Target: response regulator receiver protein, from bacteria.

Target sequence: MTKKLHEPLLVVEDSNEDFRMLQRLMRLMSVQNPIHRCTNGDEVLEFLYQQGSDAHSKGENLPNSKVALRPSVILLDLNLPGIDGRDILDRLKQDKSFKEIPIVVFTTSSNPKDIELCYQKGANGYLVKPMDAQELKKTIQAFVDYWLDANMPPVLD

Starting minibinder sequence: GLSEEEVEELIEDLVERAQEYLEYLQENGDDEDFEVDAEEVEEFLEDVSDKADEIEELIKDDEESKDLAEELDEGMVPYLMGIRNFLRRNR

This is the structural model for those sequences.
């Protein structure tokens, strides 16, 4: 089995300080994946459609080029300006081109209705942002260990 | 350039600044006359984060400074998180 090619982690987060804190933790954990940040739904769609459109318009159907252009996982905050992160989740999971990309929600809400709705819309995980720094480090370490290191996303034709 | 000792002092000073500001916010946050200017808290948080990033850039290519980069990130995270949590609770 070939090693991962360090596909991008897509982080959807509008708070500069929350994103910077995530970067610091991932540096501490020696994450090798490129991190691409989006701050709203339009940026997410632009990033994902640009990669898919370029590959399709060129007529290339190489598994490596598709894998190299797609994020291995999306870390999604629900609290975004302008558009609800749950609507982003729904749109991506209804799109044949993107529904197989794992989406892990990472948000402050522990409301059971929010958790239930996200899983109904196809979320692959739901992480509540801890208030405690050691718990945050533990949570991000678990995310890294599974989604970036252990998990192998499906290979598409 | 800065020596390893000078970089370590910059790190310690920055961490201390963040710690003291968080302590200030926590000590005054329960006072009913204390009004938090959210923009001032956000500006402080951005300033110390920018300075931390500047230190990271200063040492990013020096493998012998890897321990300093880890010291910076481990030292800053609790205080940055505390200040951010305070801002979130008091908006």
């Amino acid at each position: 089995m070939t090693k991962k090619l360090h596909e991008p982690l897509l982080v959807v987060e509008d708070s500069n300080e929350d994103f910077r804190m995530l970067q610091r933790l991932m540096r501490l954990m020696s994450v090798q994946n490129p991190i691409h940040r989006c701050t709203n739904g339009d940026e997410v769609l632009e990033f994902l459609y640009q990669q898919g459109s370029d590959a399709h318009s060129k007529g290339e159907n190489l598994p490596n080029s598709k894998v190299a252009l797609r994020p291995s996982v999306i870390l999604l905050d629900l609290n975004l300006p302008g558009i609800d992160g749950r609507d982003i989740l729904d749109r991506l999971k209804q799109d044949k081109s993107f529904k197989e990309i794992p989406i892990v929600v990472f948000t402050t809400s522990s409301n059971p209705k929010d958790i239930e709705l996200c899983y109904q819309k196809g979320a692959n995980g739901y992480l509540v942002k801890p208030m405690d720094a050691q718990e945050l480090k533990k949570t991000i370490q678990a995310f890294v260990d599974y989604w970036l290191d252990a998990n192998m996303p499906p290979v598409l034709d | 350039g800065l020596s390893e000792e000078e970089v370590e002092e910059l790190i310690e000073d920055l961490v201390e600044r963040a710690q003291e500001y968080l302590e200030y916010l926590q000590e005054n946050g329960d006072d009913e006359d204390f009004e938090v200017d959210a923009e001032e808290v956000e500006e402080f948080l951005e300033d110390v984060s920018d300075k931390a990033d500047e230190i990271e850039e200063l040492i990013k290519d020096d493998e012998e400074s890897k321990d300093l980069a880890e010291e910076l990130d481990e030292g800053m995270v609790p205080y940055l998180m505390g200040i951010r949590n305070f801002l979130r609770r008091n908006r």

Nothing here is measured: all structures and effects on binding are a model's predictions.

## Mutant 1: Ser49Ala

Problem: Ser49, on binder helix 2, hydrogen-bonds to the target's Glu17, rests against Arg20 and has a backbone hydrogen bond with Arg24. Choose one label for Ser49Ala: beneficial, detrimental, or neutral.

Solution: Detrimental, as predicted, so the starting design remains the baseline. Alanine keeps the arginine contacts but loses the bond to Glu17, and binder Val77 slips off target Arg24. A polar side chain probably suits this charged patch better.

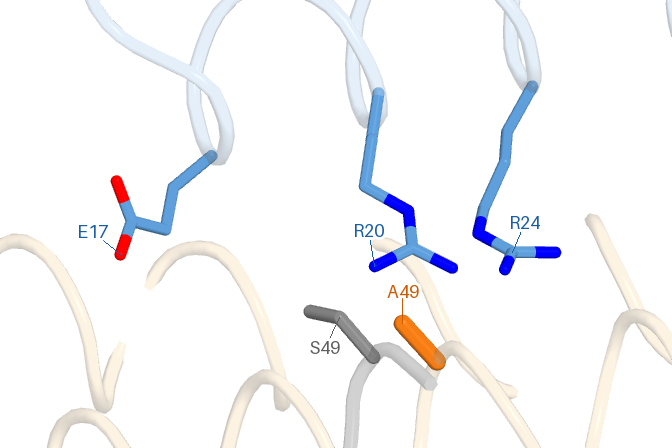
Ser49Ala, with the old side chain gray, the new one orange, and target Glu17, Arg20 and Arg24 blue. These views use one predicted model apiece and draw its polar contacts as dashes; some don't hold up in repeat predictions, and the text doesn't count them.

## Mutant 2: Arg89Asn

Problem: Arg89, near the end of binder helix 3, has no lasting contact with the target. For Arg89Asn, indicate the direction of any change in predicted binding.

Solution: No directional change, and the baseline stays. Asparagine only grazes target Met131. Binder Arg88 gains a salt bridge to target Asp18 but also nears the positive Lys129, effects that may cancel.

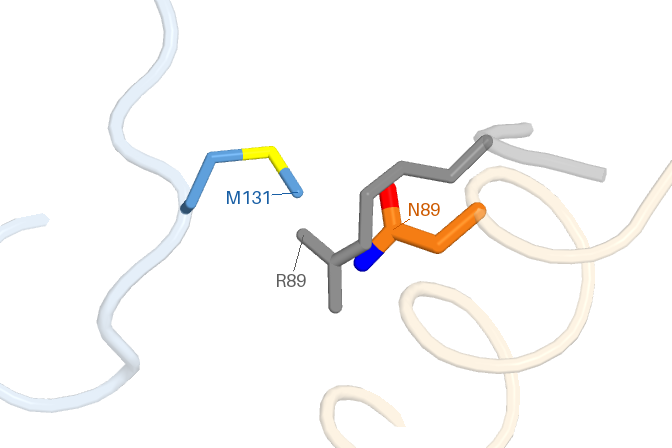
Arg89Asn beside target Met131.

## Mutant 3: Asp53Tyr

Problem: Asp53, on binder helix 2, forms salt bridges with target Arg20 and Arg24. What does Asp53Tyr do to the modelled strength of the complex?

Solution: It weakens it greatly and is dropped. The mutant cannot be placed reliably on the target, so its contacts are unknown. Replacing a small acid with a bulky neutral ring plausibly removes an electrostatic anchor.

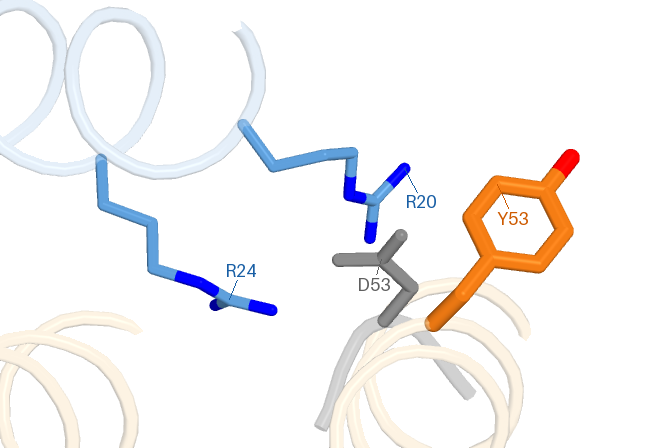
Asp53Tyr with target Arg20 and Arg24.

## Mutant 4: Pro78Glu

Problem: Pro78 sits within binder helix 3, against target Ala133. Is Pro78Glu an upgrade?

Solution: Yes, a predicted upgrade, and the new baseline. Glutamate still touches Ala133. On helix 2, binder Glu46 and Asp53 gain salt bridges to target Arg20 and Arg27 respectively, although binder Ser49 loses its bond to target Glu17. Proline cannot donate a helical backbone hydrogen bond, so replacing it may let the binder seat better.

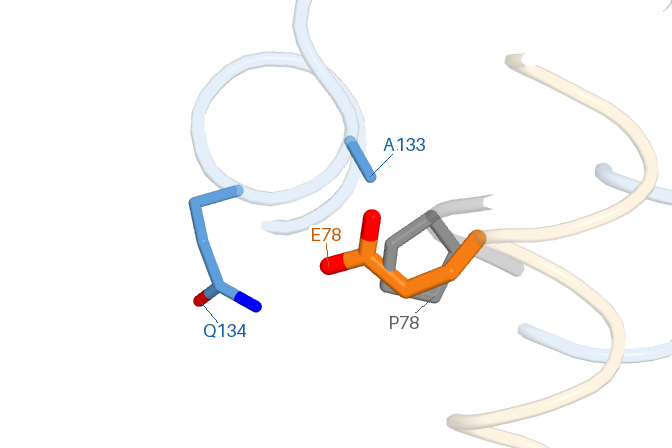
Pro78Glu near target Ala133 and Gln134.

## Mutant 5: Asp53Glu/Glu78Asp

Problem: Binder Asp53 now pairs with target Arg24 and Arg27, while binder Glu78 touches target Ala133. Is Asp53Glu/Glu78Asp beneficial, detrimental, or neutral?

Solution: Strongly detrimental in the prediction; the baseline holds. Glu53 makes no stable contact, Asp78 only brushes target Lys137, and binder Val77 leaves target Met21. Charge is conserved, so side-chain length or aspartate's poorer fit in helices may matter, but the two substitutions cannot be judged separately.

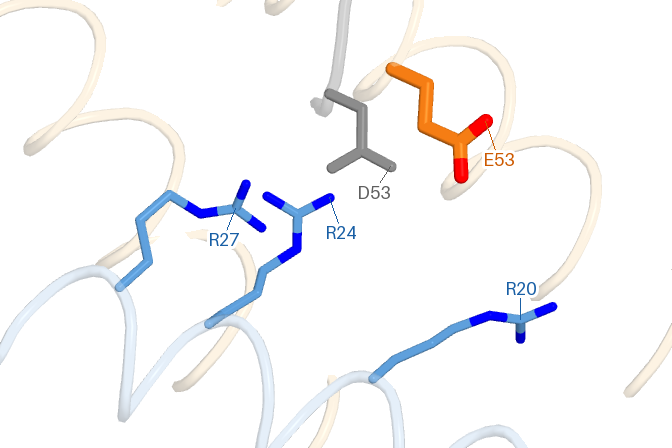
Asp53Glu with target Arg20, Arg24 and Arg27.

## Mutant 6: Asp53Ile

Problem: Binder Asp53 offers its negative charge to target Arg24 and Arg27. In which direction, if any, does Asp53Ile move binding?

Solution: Downward: predicted binding deteriorates, and aspartate stays. Isoleucine leans on target Arg20 but cannot form salt bridges, and binder Glu46 and Ser49 lose contact with that arginine. Nonpolar packing seems a poor replacement for charge pairing here.

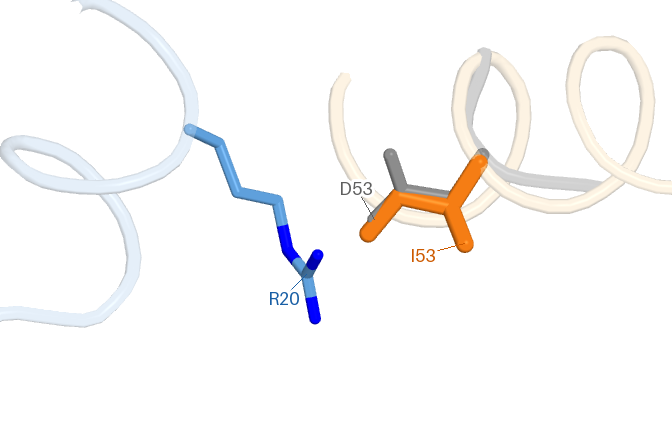
Asp53Ile beside target Arg20, with the old binder laid onto the new pose.

## Mutant 7: Glu56Trp

Problem: Glu56, on binder helix 2, forms salt bridges with target Arg24 and Arg27 and lies against the latter. What does Glu56Trp do to the computed strength of the complex?

Solution: Nothing notable, so glutamate is retained. Tryptophan gives up the salt bridges but still rests on Arg27. Its broad ring may compensate, or charge may matter less here than at binder position 53.

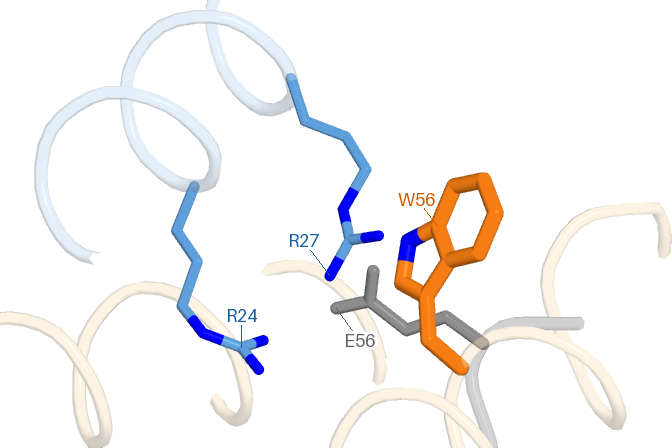
Glu56Trp with target Arg24 and Arg27.

## Mutant 8: Leu80Phe

Problem: Leu80, on binder helix 3, touches target Glu17, Arg20 and Met21. Is Leu80Phe an upgrade?

Solution: Yes, a computed upgrade, and it joins the baseline. Phenylalanine contacts target Glu17, Asp18 and Met21, and binder Asn85 regains its packing against target Met131. The flat ring probably fills the space beside the nonpolar Met21 better than leucine does.

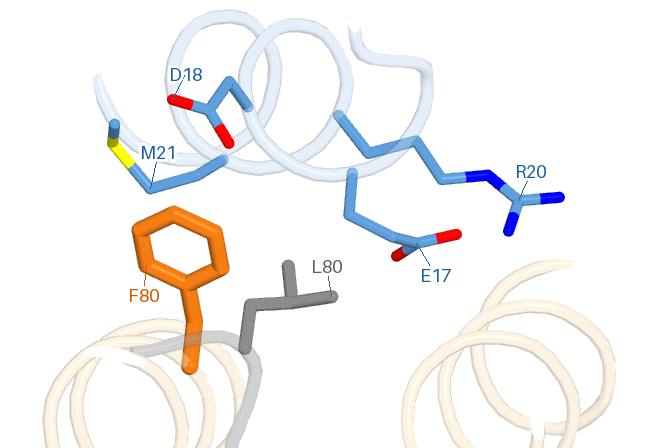
Leu80Phe among target Glu17, Asp18, Arg20 and Met21.

## Mutant 9: Asp73Gln

Problem: Asp73, on binder helix 3, lies against target Arg24 and Leu28 and forms salt bridges with Arg24 and Arg27. Choose one label for Asp73Gln: beneficial, detrimental, or neutral.

Solution: Detrimental, by a large predicted margin; the baseline is unchanged. Glutamine keeps only the packing against Arg24. Losing the charge pairing and the Leu28 contact, with nothing to replace them, is the likely cause.

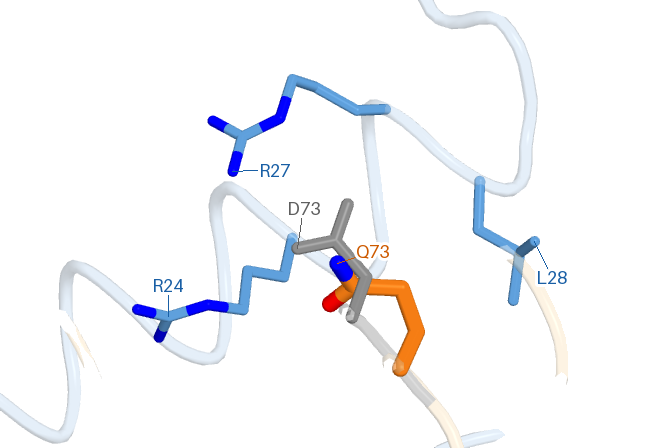
Asp73Gln with target Arg24, Arg27 and Leu28.

## Mutant 10: Leu45Arg/Ser49Tyr

Problem: On helix 2, binder Leu45 touches target Glu17, while binder Ser49 hydrogen-bonds to that glutamate and touches target Arg20. For Leu45Arg/Ser49Tyr, indicate the direction of any change in binding.

Solution: Steeply downward in the model, so neither is kept. Arg45 meets Glu17 without forming a salt bridge, and Tyr49 presses on target Arg20 and Arg24, with a backbone hydrogen bond to Arg20. Added positive charge or bulk near these arginines could be responsible.

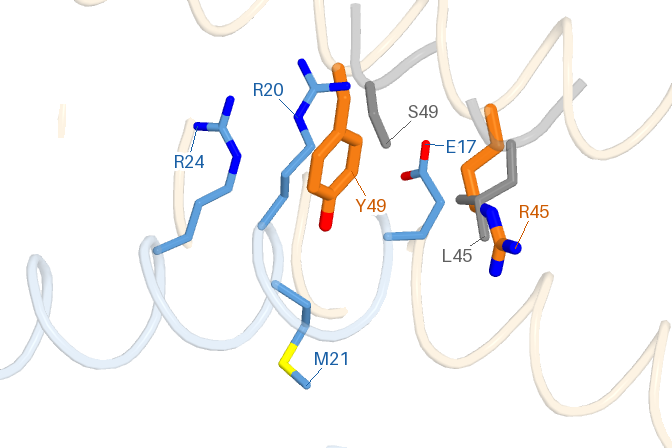
Leu45Arg/Ser49Tyr with target Glu17, Arg20, Met21 and Arg24.

## Mutant 11: Asp73Leu

Problem: Binder Asp73 pairs with target Arg24 and Arg27 and also touches Leu28. What does Asp73Leu do to the predicted strength of the complex?

Solution: It weakens it, and the baseline stands. Leucine loses the salt bridges but packs against Arg24 and Leu28, while binder Met76 and Val77 leave target Arg24 and Leu25 respectively. Keeping the Leu28 contact may explain why leucine costs less than glutamine.

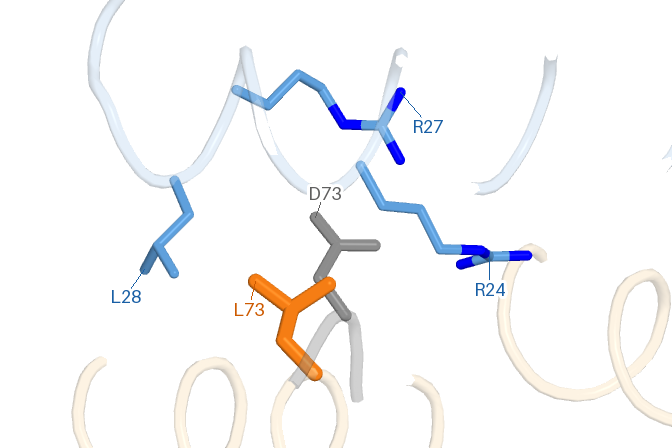
Asp73Leu with target Arg24, Arg27 and Leu28.

## Mutant 12: Leu45Ala/Ala69Phe/Asp73Gln

Problem: Binder Leu45 touches target Glu17, Ala69 on binder helix 3 has no stable contact, and binder Asp73 engages target Arg24, Arg27 and Leu28. Is Leu45Ala/Ala69Phe/Asp73Gln an upgrade?

Solution: Yes, a modelled upgrade, and all three enter the baseline. Phe69 covers target Arg27 and Leu28, and Gln73 hydrogen-bonds to Arg24 and touches Leu28. Ala45 only skims target Glu17 and Arg20, while binder Ile83 now reaches Glu17.

Since Asp73Gln alone is strongly unfavorable, its effect evidently depends on its companions. The new ring may replace lost contact with Arg27, but its contribution cannot be separated from that of Ala45.

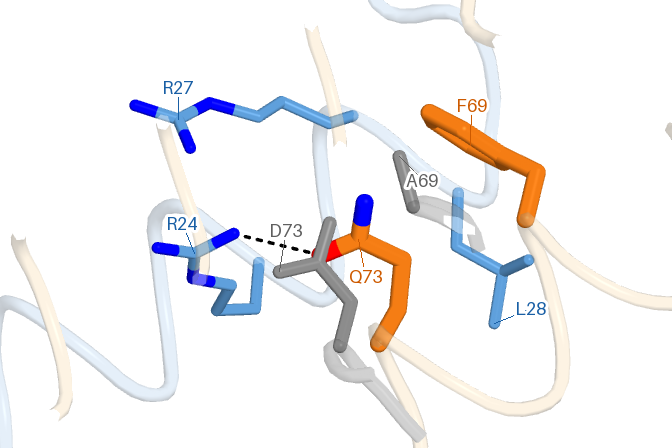
Ala69Phe/Asp73Gln with target Arg24, Arg27 and Leu28.

## Mutant 13: Glu70Val/Phe80Met

Problem: On binder helix 3, Glu70 touches target Leu28, and Phe80 now rests on target Arg20 and Met21. Which label fits Glu70Val/Phe80Met: beneficial, detrimental, or neutral?

Solution: Detrimental, by prediction, so both are discarded. Val70 keeps the Leu28 contact, and Met80 touches target Glu17, Arg20 and Met21. Binder Glu42 lets go of target Asn16 and Arg20, and the arginine pairs with binder Asp50 and Asp53 instead. Losing the rigid ring may hurt, but these mixed changes do not identify a cause.

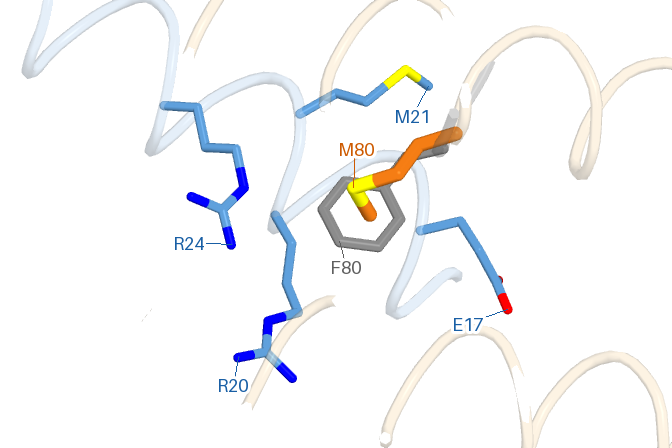
Phe80Met with target Glu17, Arg20, Met21 and Arg24.

## Mutant 14: Ser49Asp

Problem: In this baseline, binder Ser49 has only a backbone hydrogen bond with target Arg24. For Ser49Asp, indicate the direction of any change in binding.

Solution: No directional change is predicted, and the baseline keeps serine. Aspartate retains that bond, rests on target Arg20 and adds salt bridges to Arg20 and Arg24. The contacts do not explain the flat result, though the cost of stripping water from charged groups may offset them.

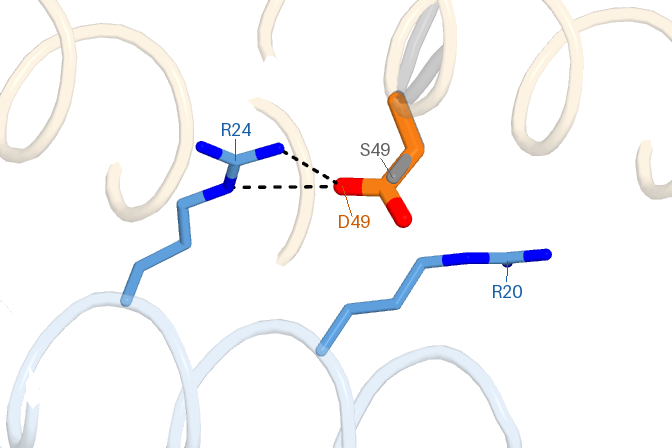
Ser49Asp with target Arg20 and Arg24.

## Mutant 15: Ser49Asp/Ile83Leu

Problem: Binder Ser49 has its backbone bond with target Arg24, and Ile83, on binder helix 3, touches target Glu17. What does Ser49Asp/Ile83Leu do to the expected strength of the complex?

Solution: It strengthens it, giving a new baseline. Asp49 makes the same arginine contacts as it does alone, and Leu83 still touches Glu17. Because Ser49Asp alone is neutral, the gain appears to come from Leu83, by itself or together with Asp49. The contacts do not show why; leucine's greater preference for helices is one possibility.

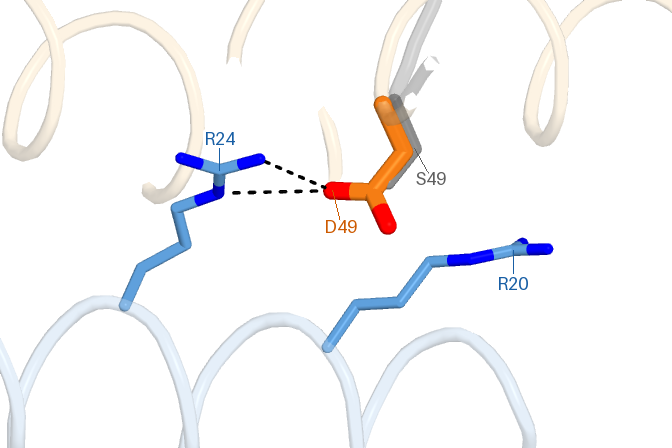
The Ser49Asp substitution of this pair, with target Arg20 and Arg24.

## Mutant 16: Ala45Leu/Phe80Trp/Leu83Ile

Problem: Binder Ala45 grazes target Arg20, binder Phe80 rests on target Arg20 and Met21, and binder Leu83 touches target Glu17. Is Ala45Leu/Phe80Trp/Leu83Ile an upgrade?

Solution: No, a large predicted downgrade, and the baseline stays. Trp80 contacts Glu17, Arg20 and Met21, while Leu45 and Ile83 make only glancing contact. Tryptophan may be too large for the site, but the two reversions could also account for the loss.

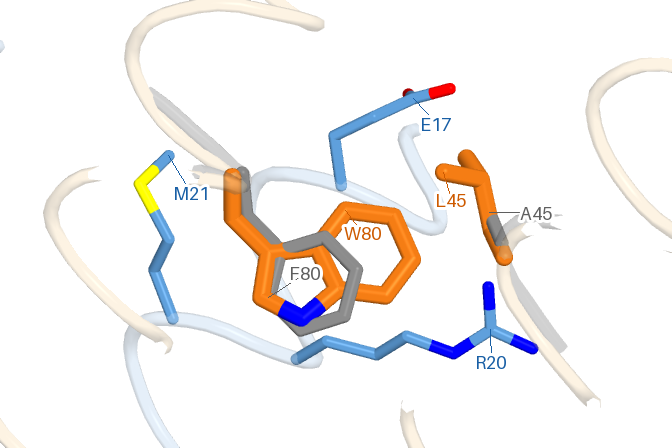
Ala45Leu/Phe80Trp with target Glu17, Arg20 and Met21.

## The resulting design

The best design is mutant 15, which has a confidently modelled interface and is predicted to be far better than the start. It carries Leu45Ala/Ser49Asp/Ala69Phe/Asp73Gln/Pro78Glu/Leu80Phe/Ile83Leu.

Final sequence: GLSEEEVEELIEDLVERAQEYLEYLQENGDDEDFEVDAEEVEEFAEDVDDKADEIEELIKDDEESKDLFEELQEGMVEYFMGLRNFLRRNR

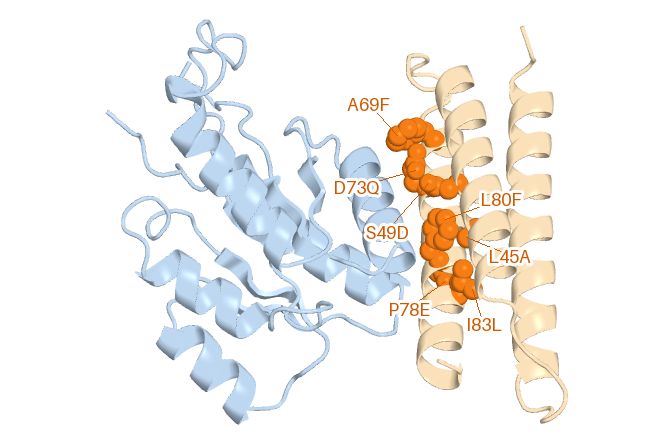
The final complex, with the target pale blue, the binder pale orange, and side chains that differ from the start as orange spheres.

## What this target wants

The predictions favor acids on binder helix 2, at positions 42, 49, 53 and 56, facing the target's Arg20, Arg24 and Arg27. Aspartate appears especially important at 53, whereas 49 also accepts serine and 56 tolerates tryptophan.

On binder helix 3, they favor nonpolar side chains over the target's hydrophobic surface: Phe69 on Leu28, Val77 on Met21 and Leu25, Phe80 on Met21, and Met81 among Met21, Met131 and Leu136. Binder Arg84 and Arg88 pair with target Asp18, binder Glu74 pairs with target Lys137, and binder Asn85 bonds to the backbone of target Met131. Of these binder positions, only 69 and 80 are probed by substitution. Glutamate is preferred to proline at binder position 78, and leucine to isoleucine at 83 when Asp49 is present.

The predictions argue against tyrosine or isoleucine at binder position 53, and against removing the acid at 73 without compensating substitutions. Combinations that put arginine at 45 with tyrosine at 49, swap the acids at 53 and 78, or replace Phe80 with methionine or tryptophan also fare poorly, though their individual substitutions remain untested.